Q: Let's take a nanobody, a single-domain antibody, aimed at a bacterial addiction module toxin of the HicA family. The target sequence may be only one domain of the protein.

Target: MHKLKPLKPEKIVGALKKLGFTLVRQSGSHAVYRHSDGRWTTVSIHKGKDVSKGVLRKILKDVGLNMEGFKKYL

Starting nanobody: QVQLQESGGGLVQAGGSLRLTCALSERISSSYYLGWFRQPPGKEREFVASLRVRDDSTHYTDSVKGRFTISRDNAENTLYLQMNSLKTEDTAVYYCAALRLNRPLGGGYEIYWGQGTQVTVSS

The two are predicted to dock like this:
Amino acid sequence: MHKLKPLKPEKIVGALKKLGFTLVRQSGSHAVYRHSDGRWTTVSIHKGKDVSKGVLRKILKDVGLNMEGFKKYL
Amino acid sequence: QVQLQESGGGLVQAGGSLRLTCALSERISSSYYLGWFRQPPGKEREFVASLRVRDDSTHYTDSVKGRFTISRDNAENTLYLQMNSLKTEDTAVYYCAALRLNRPLGGGYEIYWGQGTQVTVSS
């Protein structure tokens, strides 16, 4: 069906930037991205690893998109 | 649909404290962010603090960290901004806002704004 292949953190960050989010803090593997309207999310960056489906699902909840809408920014 | 009304603004000396209150017209769901924004004189409205209703986590702009606290009382449908150690730079009209996330079919959101309350910090 509509299978999402694994995504590197850079792809997710790129999509967040297109959506208007900017980096406002990074602490170790955790980067916080914020939109001027008050939304924010955290992207966990682990060297050499794809972002898990669970982490991606959390990010989508934080920003108010489903996967179909998010794919438009990938 | 959601209506918001701020109160608690006023004139205060630098170093003082104020607590802003925002009454919401209805109970809100976990698909919302609640926030405080401010418009300083002659400037655009800017982000101050937000609360993600899904998990009650909070986020602040750097200039207010450690001085301001956003919180809510779900039973009273009320959002608060506790402002301590106020500076003249905090002078602004303060707005509360509710941002509704709309996930089902590709995103989107609605923002509902209050009317604003004036905060003036004198030296």
């Amino acid at each position: 069906m509509h299978k999402l292949k694994p995504l590197k953190p850079e792809k997710i960050v790129g999509a967040l930037k297109k959506l208007g989010f900017t980096l406002v803090r990074q602490s170790g593997s955790h980067a916080v991205y914020r939109h001027s309207d008050g939304r924010w999310t955290t992207v966990s960056i682990h060297k050499g690893k794809d972002v898990s489906k669970g982490v991606l699902r959390k990010i989508l909840k934080d920003v108010g998109l489903n996967m179909e809408g998010f794919k438009k920014y990938l | 649909q959601v209506q918001l009304q701020e109160s608690g603004g006023g004139l205060v000396q630098a170093g003082g404290s104020l607590r802003l209150t925002c009454a919401l017209s209805e109970r809100i769901s976990s698909s919302y962010y609640l926030g405080w924004f401010r418009q300083p004189p002659g400037k655009e409205r800017e982000f101050v603090a937000s609360l993600r209703v899904r998990d009650d986590s909070t986020h602040y702009t750097d200039s207010v960290k450690g001085r301001f606290t956003i919180s809510r009382d779900n039973a009273e449908n009320t959002l608060y901004l506790q402002m301590n150690s106020l500076k003249t730079e905090d002078t602004a009209v303060y707005y509360c806002a509710a941002l509704r996330l709309n996930r089902p079919l590709g995103g989107g959101y609605e923002i509902y704004w209050g009317q604003g309350t004036q905060v003036t910090v004198s030296s």

How does the starting design sit?

A: Residues are numbered straight along each chain, not by an antibody scheme. Every structure and every ranking here is computed by a model, not measured at the bench.

The nanobody lies over a target strand running through Arg34, Gly38, Arg39 and Trp40, and reaches a neighbouring helix at Lys58, Lys61 and Asp62 and the loop after it, Gly64 to Asn66. In the first binding loop, CDR1, Tyr33 packs against Gly38, Arg39, Trp40 and Asp62 and hydrogen-bonds to the backbone of Trp40 and Asp62. In CDR2, Ser50 meets Gly38, Arg52 and Arg54 form salt bridges with Asp62, and His59 packs on Arg34 and Trp40. In CDR3, Leu99, Leu101 and Tyr109 cover Arg39, and Tyr109 also hydrogen-bonds to Asp37.

Q: Start in CDR3. What does Pro104Ile do?

A: Predicted affinity is essentially unchanged, so the parent sequence stays as it is. The binder's Pro104 only grazes the target's Asn66, and Ile104 makes no steady contact at all. There is probably little here to lose.

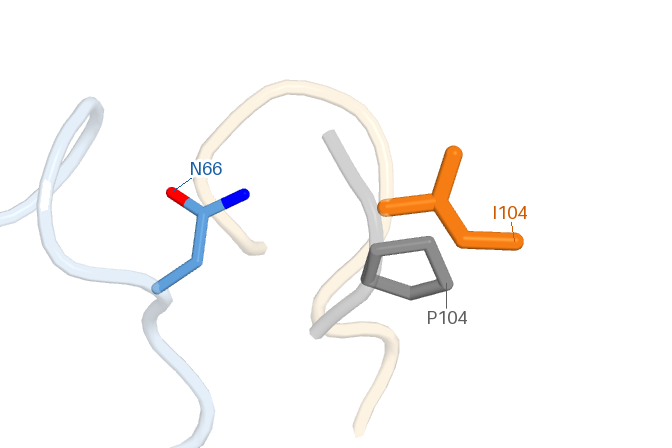
Pro104Ile in close-up, with the old side chain in gray, the new one in orange and the target's Asn66 in blue. Here and below, any dashes link polar atoms that lie close in one sampled model; a bond that most other predictions lack is treated as absent in the text.

Q: Next, a variant with four mutations: Ser50Trp and Leu51Val in CDR2, Arg103Trp and Gly107Ile in CDR3.

A: It ranks far worse, and the parent sequence is kept. In the parent, Ser50 packs on Gly38 and hydrogen-bonds to its backbone, while Arg103 packs on Lys61 and Gly64 and bonds to the backbone of Leu65. Leu51 has no steady contact, and Gly107 only brushes Gly64 and Leu65. The model finds no placement for the variant that it trusts. Tryptophan is far larger than serine and may not fit against Gly38, but the four mutations can't be told apart.

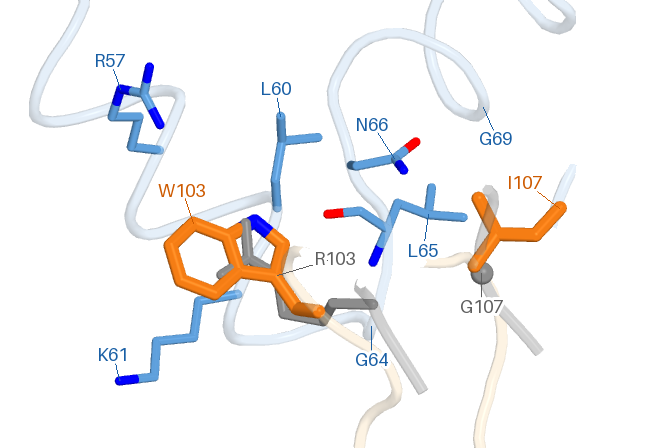
Arg103Trp and Gly107Ile in close-up, with target residues including Lys61, Gly64, Leu65 and Asn66.

Q: What about Tyr33Lys, in CDR1?

A: This one is expected to be a much weaker binder, so the parent sequence stands. Tyr33 packs on Gly38, Arg39, Trp40 and Asp62 and bonds to the backbone of two of them; with Lys33, the model can't settle on a reliable pose. Lysine has no aromatic ring to lay against Trp40, which is a likely part of the cost.

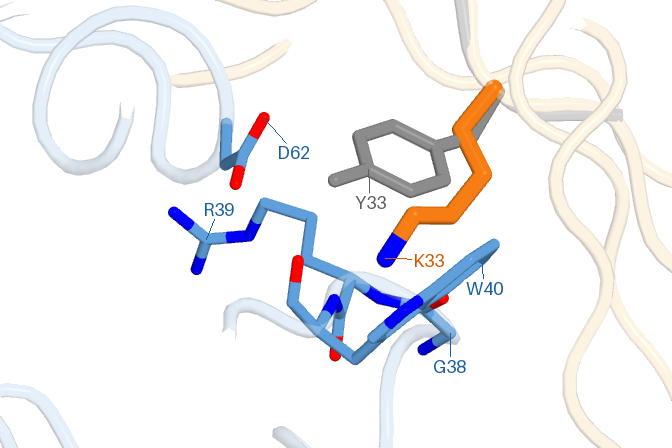
Tyr33Lys laid onto the earlier design's pose, with the target's Gly38, Arg39, Trp40 and Asp62.

Q: And Tyr109Thr, near the end of CDR3?

A: Predicted affinity decreases sharply, and the mutation is not carried forward. Tyr109 packs on the target's Arg39 and hydrogen-bonds to Asp37, and no dependable pose remains once it is threonine. Threonine is much smaller, so it probably covers too little of Arg39.

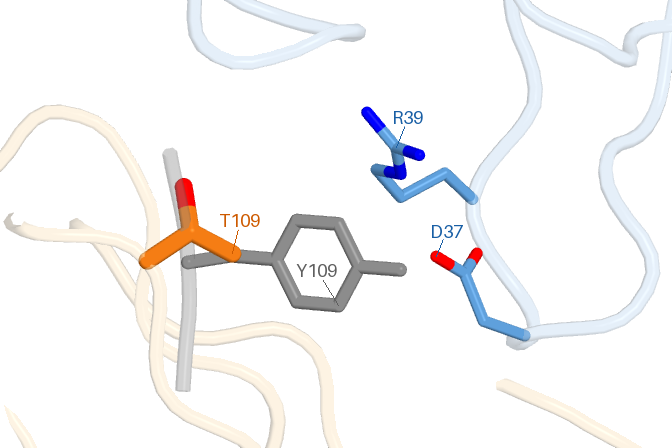
Tyr109Thr laid onto the earlier design's pose, with the target's Asp37 and Arg39.

Q: Now Gly107Glu, also in CDR3.

A: The variant ranks better and becomes the new parent sequence. Where Gly107 merely brushed Gly64 and Leu65, Glu107 packs on Leu65, forms a salt bridge with Lys72 and hydrogen-bonds to Tyr73. A negative side chain near a positively charged lysine is a plausible source of the gain.

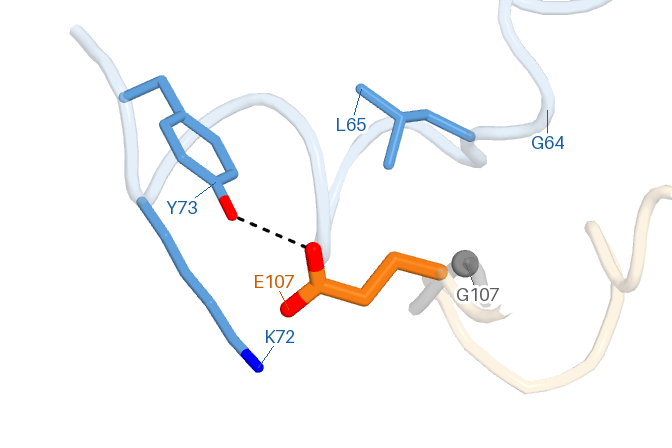
Gly107Glu in close-up, with the target's Gly64, Leu65, Lys72 and Tyr73.

Q: With that in place, how does Leu101Thr fare?

A: Far worse in the predicted ranking, so the parent sequence is unchanged. Leu101 packs on the target's Arg39 and Gly64, and the threonine variant has no pose the model stands behind. Threonine is smaller and more polar than leucine, which likely makes it a poorer packing partner.

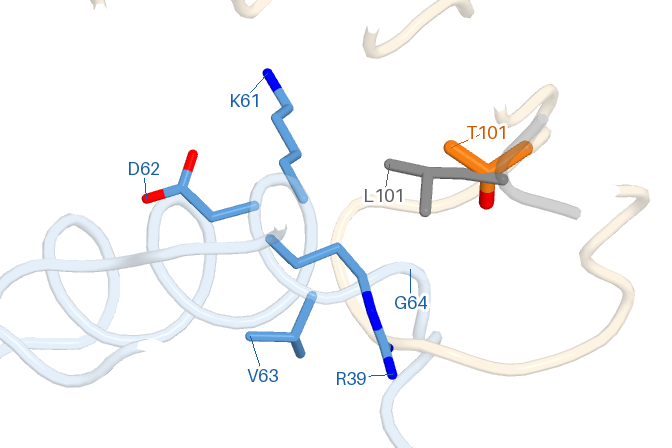
Leu101Thr laid onto the earlier design's pose, with the target's Arg39, Lys61, Asp62, Val63 and Gly64.

Q: Consider four together: Tyr33Gly in CDR1, with Leu99Phe, Leu101Pro and Leu105Arg in CDR3.

A: Predicted affinity falls by a large margin, and none of the four is kept. Tyr33 holds Arg39, Trp40 and Asp62, Leu99 packs on Asp37 and Arg39, Leu101 packs on Arg39 and Gly64, and Leu105 only skims Asn66. None of the replacements has a contact that can be relied on. Glycine has no side chain with which to replace the tyrosine, a probable part of the loss, though the group can't be separated.

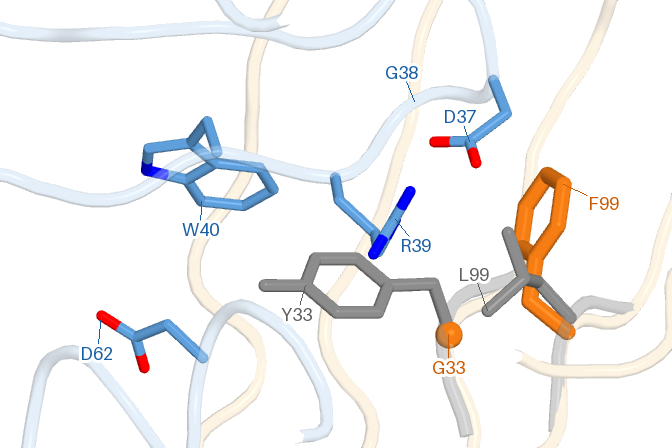
Tyr33Gly and Leu99Phe laid onto the earlier design's pose, with the target's Asp37, Gly38, Arg39, Trp40 and Asp62.

Q: Another group: Tyr33Leu in CDR1, with Ser50Asp, Arg52His and Thr58Phe in CDR2.

A: It is expected to be a far weaker binder, and the parent sequence remains. Besides the contacts of Tyr33 and Ser50, this variant alters Arg52, which packs on Trp40, bonds to its backbone and forms a salt bridge with Asp62. Thr58 only touches the edge of Trp40. The modelled pose is again untrustworthy. Histidine is usually a weaker positive charge than arginine, so a poorer match for Asp62 may contribute, but no single mutation can be blamed.

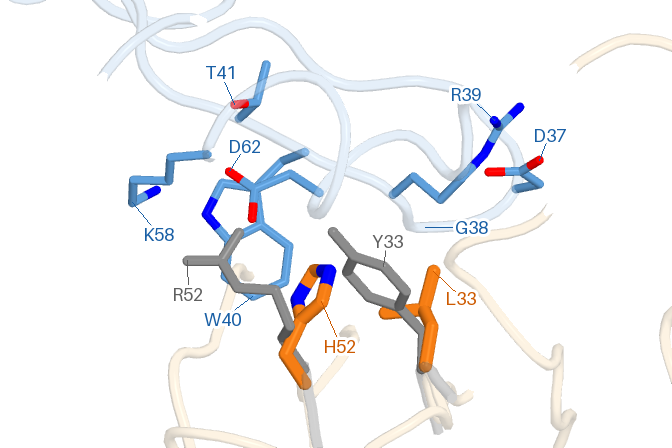
Arg52His and Tyr33Leu laid onto the earlier design's pose, with target residues including Arg39, Trp40, Lys58 and Asp62.

Q: Back to a single mutation in CDR3: Leu99Val.

A: It ranks about level with the parent sequence, which is retained. Val99 still packs on the target's Arg39 but no longer on Asp37. Valine is a little smaller yet just as greasy, which may be enough at this spot.

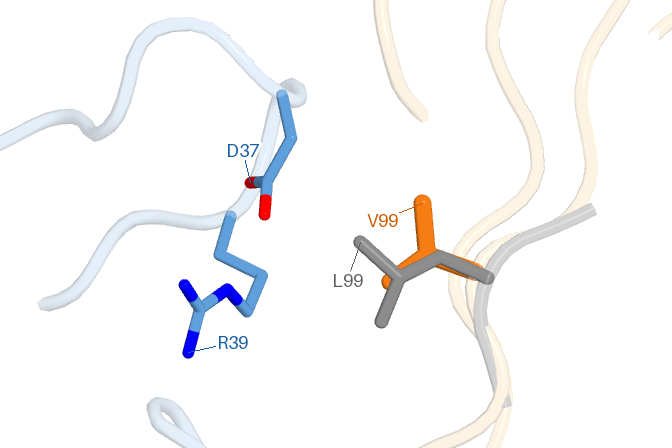
Leu99Val in close-up, with the target's Asp37 and Arg39.

Q: In CDR2, what follows from His59Leu?

A: Predicted affinity increases, and this variant is the new parent sequence. His59 packs on Arg34 and Trp40 and hydrogen-bonds to Arg34. Leu59 gives up that bond, keeps the packing and adds Val32. Elsewhere, Tyr33 stops packing on Asp62, and Arg103 loses its contacts with Leu65. A greasy side chain beside Val32 and Trp40 seems to outweigh those losses.

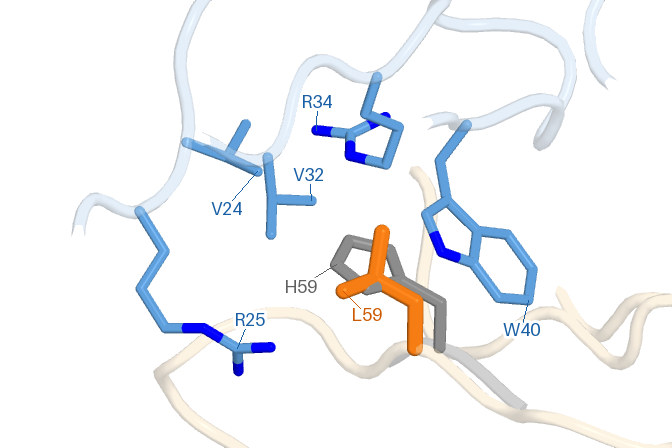
His59Leu in close-up, with the target's Val24, Arg25, Val32, Arg34 and Trp40.

Q: Two positions earlier, try Ser57Asp.

A: There is no real change in predicted affinity, so the parent sequence holds. Ser57 packs on the target's Trp40, and so does Asp57. The added negative charge finds no listed partner, which fits the flat result.

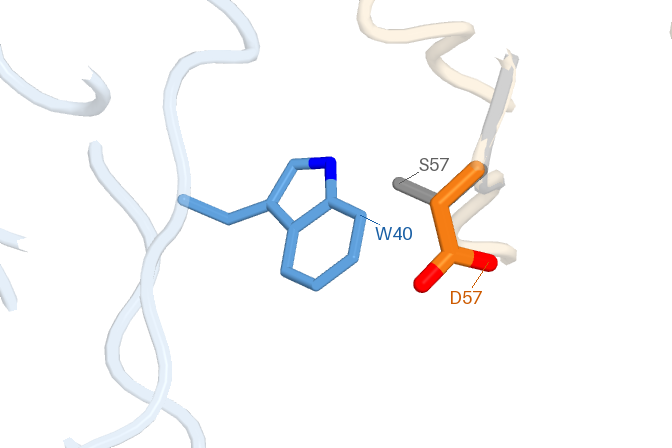
Ser57Asp in close-up, with the target's Trp40.

Q: Position 109 again, this time as Tyr109Asp.

A: The variant ranks far worse and is dropped. Tyr109 still packs on Arg39 and bonds to Asp37 in the parent, and aspartate leaves the model without a convincing pose. Aspartate is short, and it would bring a second negative charge towards Asp37; either could hurt.

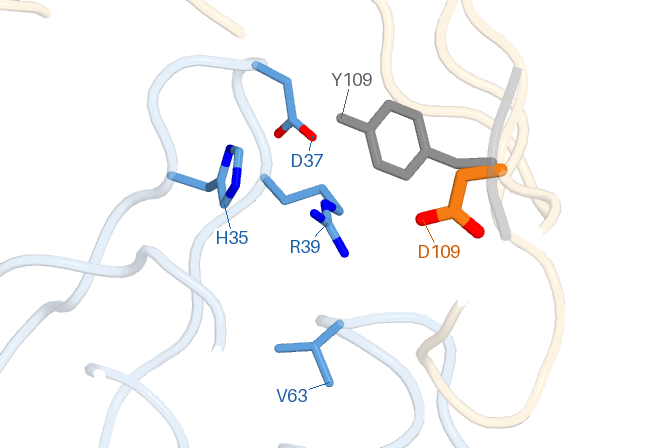
Tyr109Asp laid onto the earlier design's pose, with the target's His35, Asp37, Arg39 and Val63.

Q: Then a group of four: Ser31Leu and Tyr32Phe in CDR1, Tyr109Met and Glu110His in CDR3.

A: This is expected to be a stronger binder, and all four mutations pass into the new parent sequence. Phe32 now packs on the target's Arg39, Val63 and Gly64, where Tyr32 had no steady contact. Met109 loses the bond to Asp37 but still packs on Arg39. Neither Leu31 nor His110 makes a steady contact. Elsewhere, the binder's Tyr60 gains a backbone hydrogen bond to the target's Arg25, the binder's Asp62 a salt bridge with that same arginine, and Ile111 packing on Asp37. The new greasy contact at Phe32 probably helps, but the gain belongs to the group.

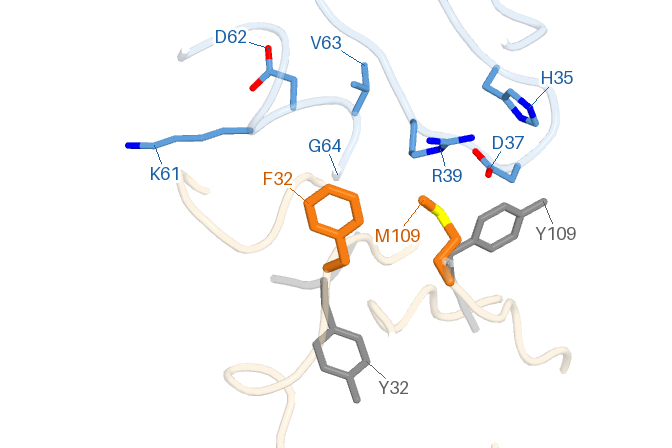
Tyr109Met and Tyr32Phe in close-up, with target residues including Asp37, Arg39, Val63 and Gly64.

Q: On that background, combine Tyr33His in CDR1, Leu59Thr in CDR2, and Leu105Phe and Gly106Val in CDR3.

A: Predicted affinity drops steeply, and the parent sequence is left alone. His33 still packs on Arg39 and Trp40 but loses the bonds to the backbone of Trp40 and Asp62. Thr59 keeps only Trp40, giving up Val32 and Arg34. Phe105 has no steady contact, and Val106 just grazes Gly64 and Leu65. The whole binder also shifts, and Tyr60 loses its bond to Arg25. The smaller, more polar threonine is a likely contributor among the four.

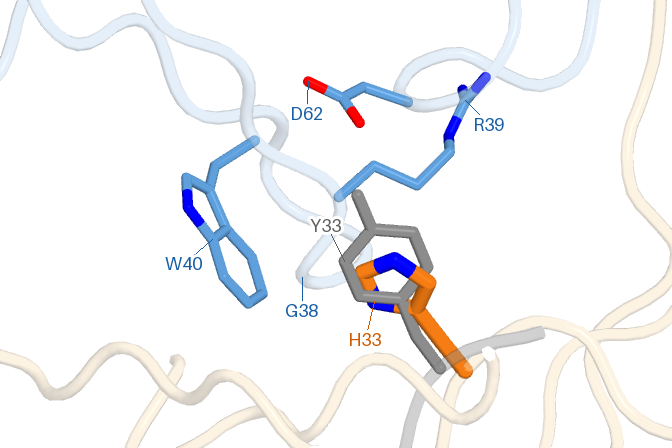
Tyr33His in close-up, with the target's Gly38, Arg39, Trp40 and Asp62.

Q: And Thr58Phe by itself?

A: It ranks about the same, so nothing is carried forward. Both Thr58 and Phe58 only skim the target's Trp40. The larger ring evidently finds no firmer hold there.

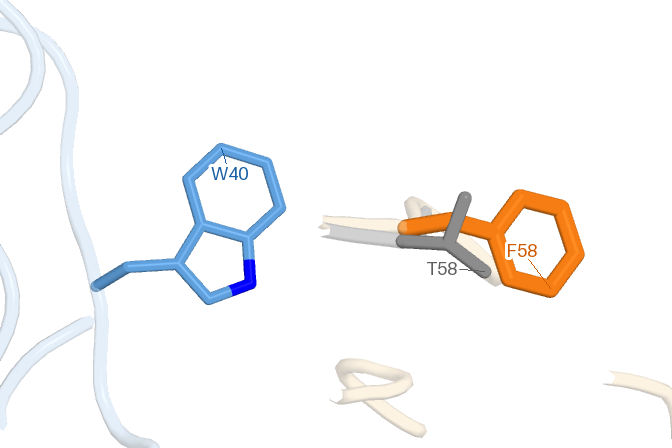
Thr58Phe in close-up, with the target's Trp40.

Q: Last in CDR2, Arg54Gly, which removes a charged side chain.

A: Predicted affinity barely moves, and the parent sequence keeps its arginine. Gly54 loses the salt bridge with the target's Asp62. Leu105 now packs on Gly64, while Leu99 lets go of Asp37. Arg52 also pairs with Asp62 in the parent, which may be why the loss is tolerated.

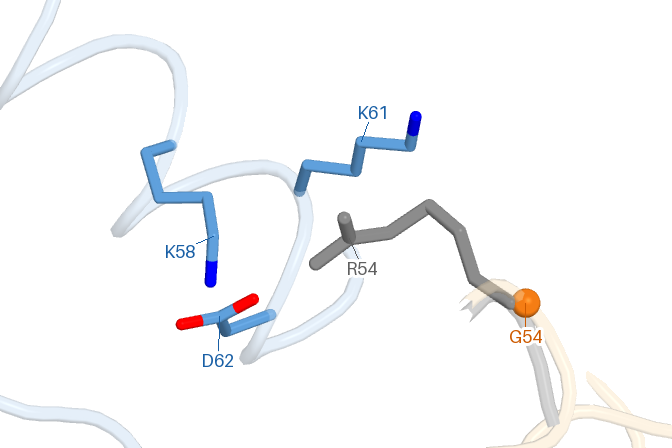
Arg54Gly in close-up, with the target's Lys58, Lys61 and Asp62.

Q: So which design finishes on top?

A: The parent sequence at this point, which carries Gly107Glu, His59Leu, Ser31Leu, Tyr32Phe, Tyr109Met and Glu110His. It is predicted to bind far better than the starting design, though whether it binds in reality is unknown.

Final nanobody: QVQLQESGGGLVQAGGSLRLTCALSERISSLFYLGWFRQPPGKEREFVASLRVRDDSTLYTDSVKGRFTISRDNAENTLYLQMNSLKTEDTAVYYCAALRLNRPLGEGMHIYWGQGTQVTVSS

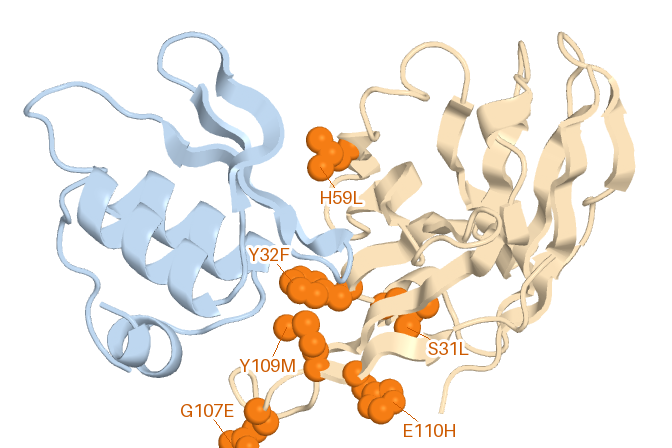
The whole final complex, with the target in pale blue, the binder in pale orange and the side chains that differ from the start as orange spheres.

Q: What does this target want from a binder?

A: The predictions favor a greasy and aromatic surface over Arg39 and Trp40, with well-placed charges around it. Tyr33 is the clearest anchor: lysine alone is far worse, and glycine, leucine and histidine all appear in groups that fail. Leu101 should stay greasy, since threonine alone fails badly. Position 109 needs a side chain long enough to cover Arg39: threonine and aspartate are far worse, while methionine is accepted within a successful group, so the bond to Asp37 seems dispensable.

At position 59, leucine beats histidine by reaching Val32 as well as Arg34 and Trp40. Phenylalanine at 32 looks useful over Arg39, Val63 and Gly64, though it is never tested alone. Position 99 accepts leucine or valine.

For charge, Arg52 faces Asp62 and is best kept, although its only replacement comes in a failing group. Arg54 looks expendable. Glutamate at 107 helps when introduced, apparently through Lys72, but that contact is not among the confident ones in the final model, so the reason is less sure than the gain. Ser50 suits the tight spot at Gly38; tryptophan and aspartate there appear only in failing groups.

Positions 57, 58 and 104 tolerate the single changes tried and offer little gain. What to avoid is a small or polar replacement at 101 or 109, the loss of Tyr33, and several simultaneous changes to residues that already hold the target.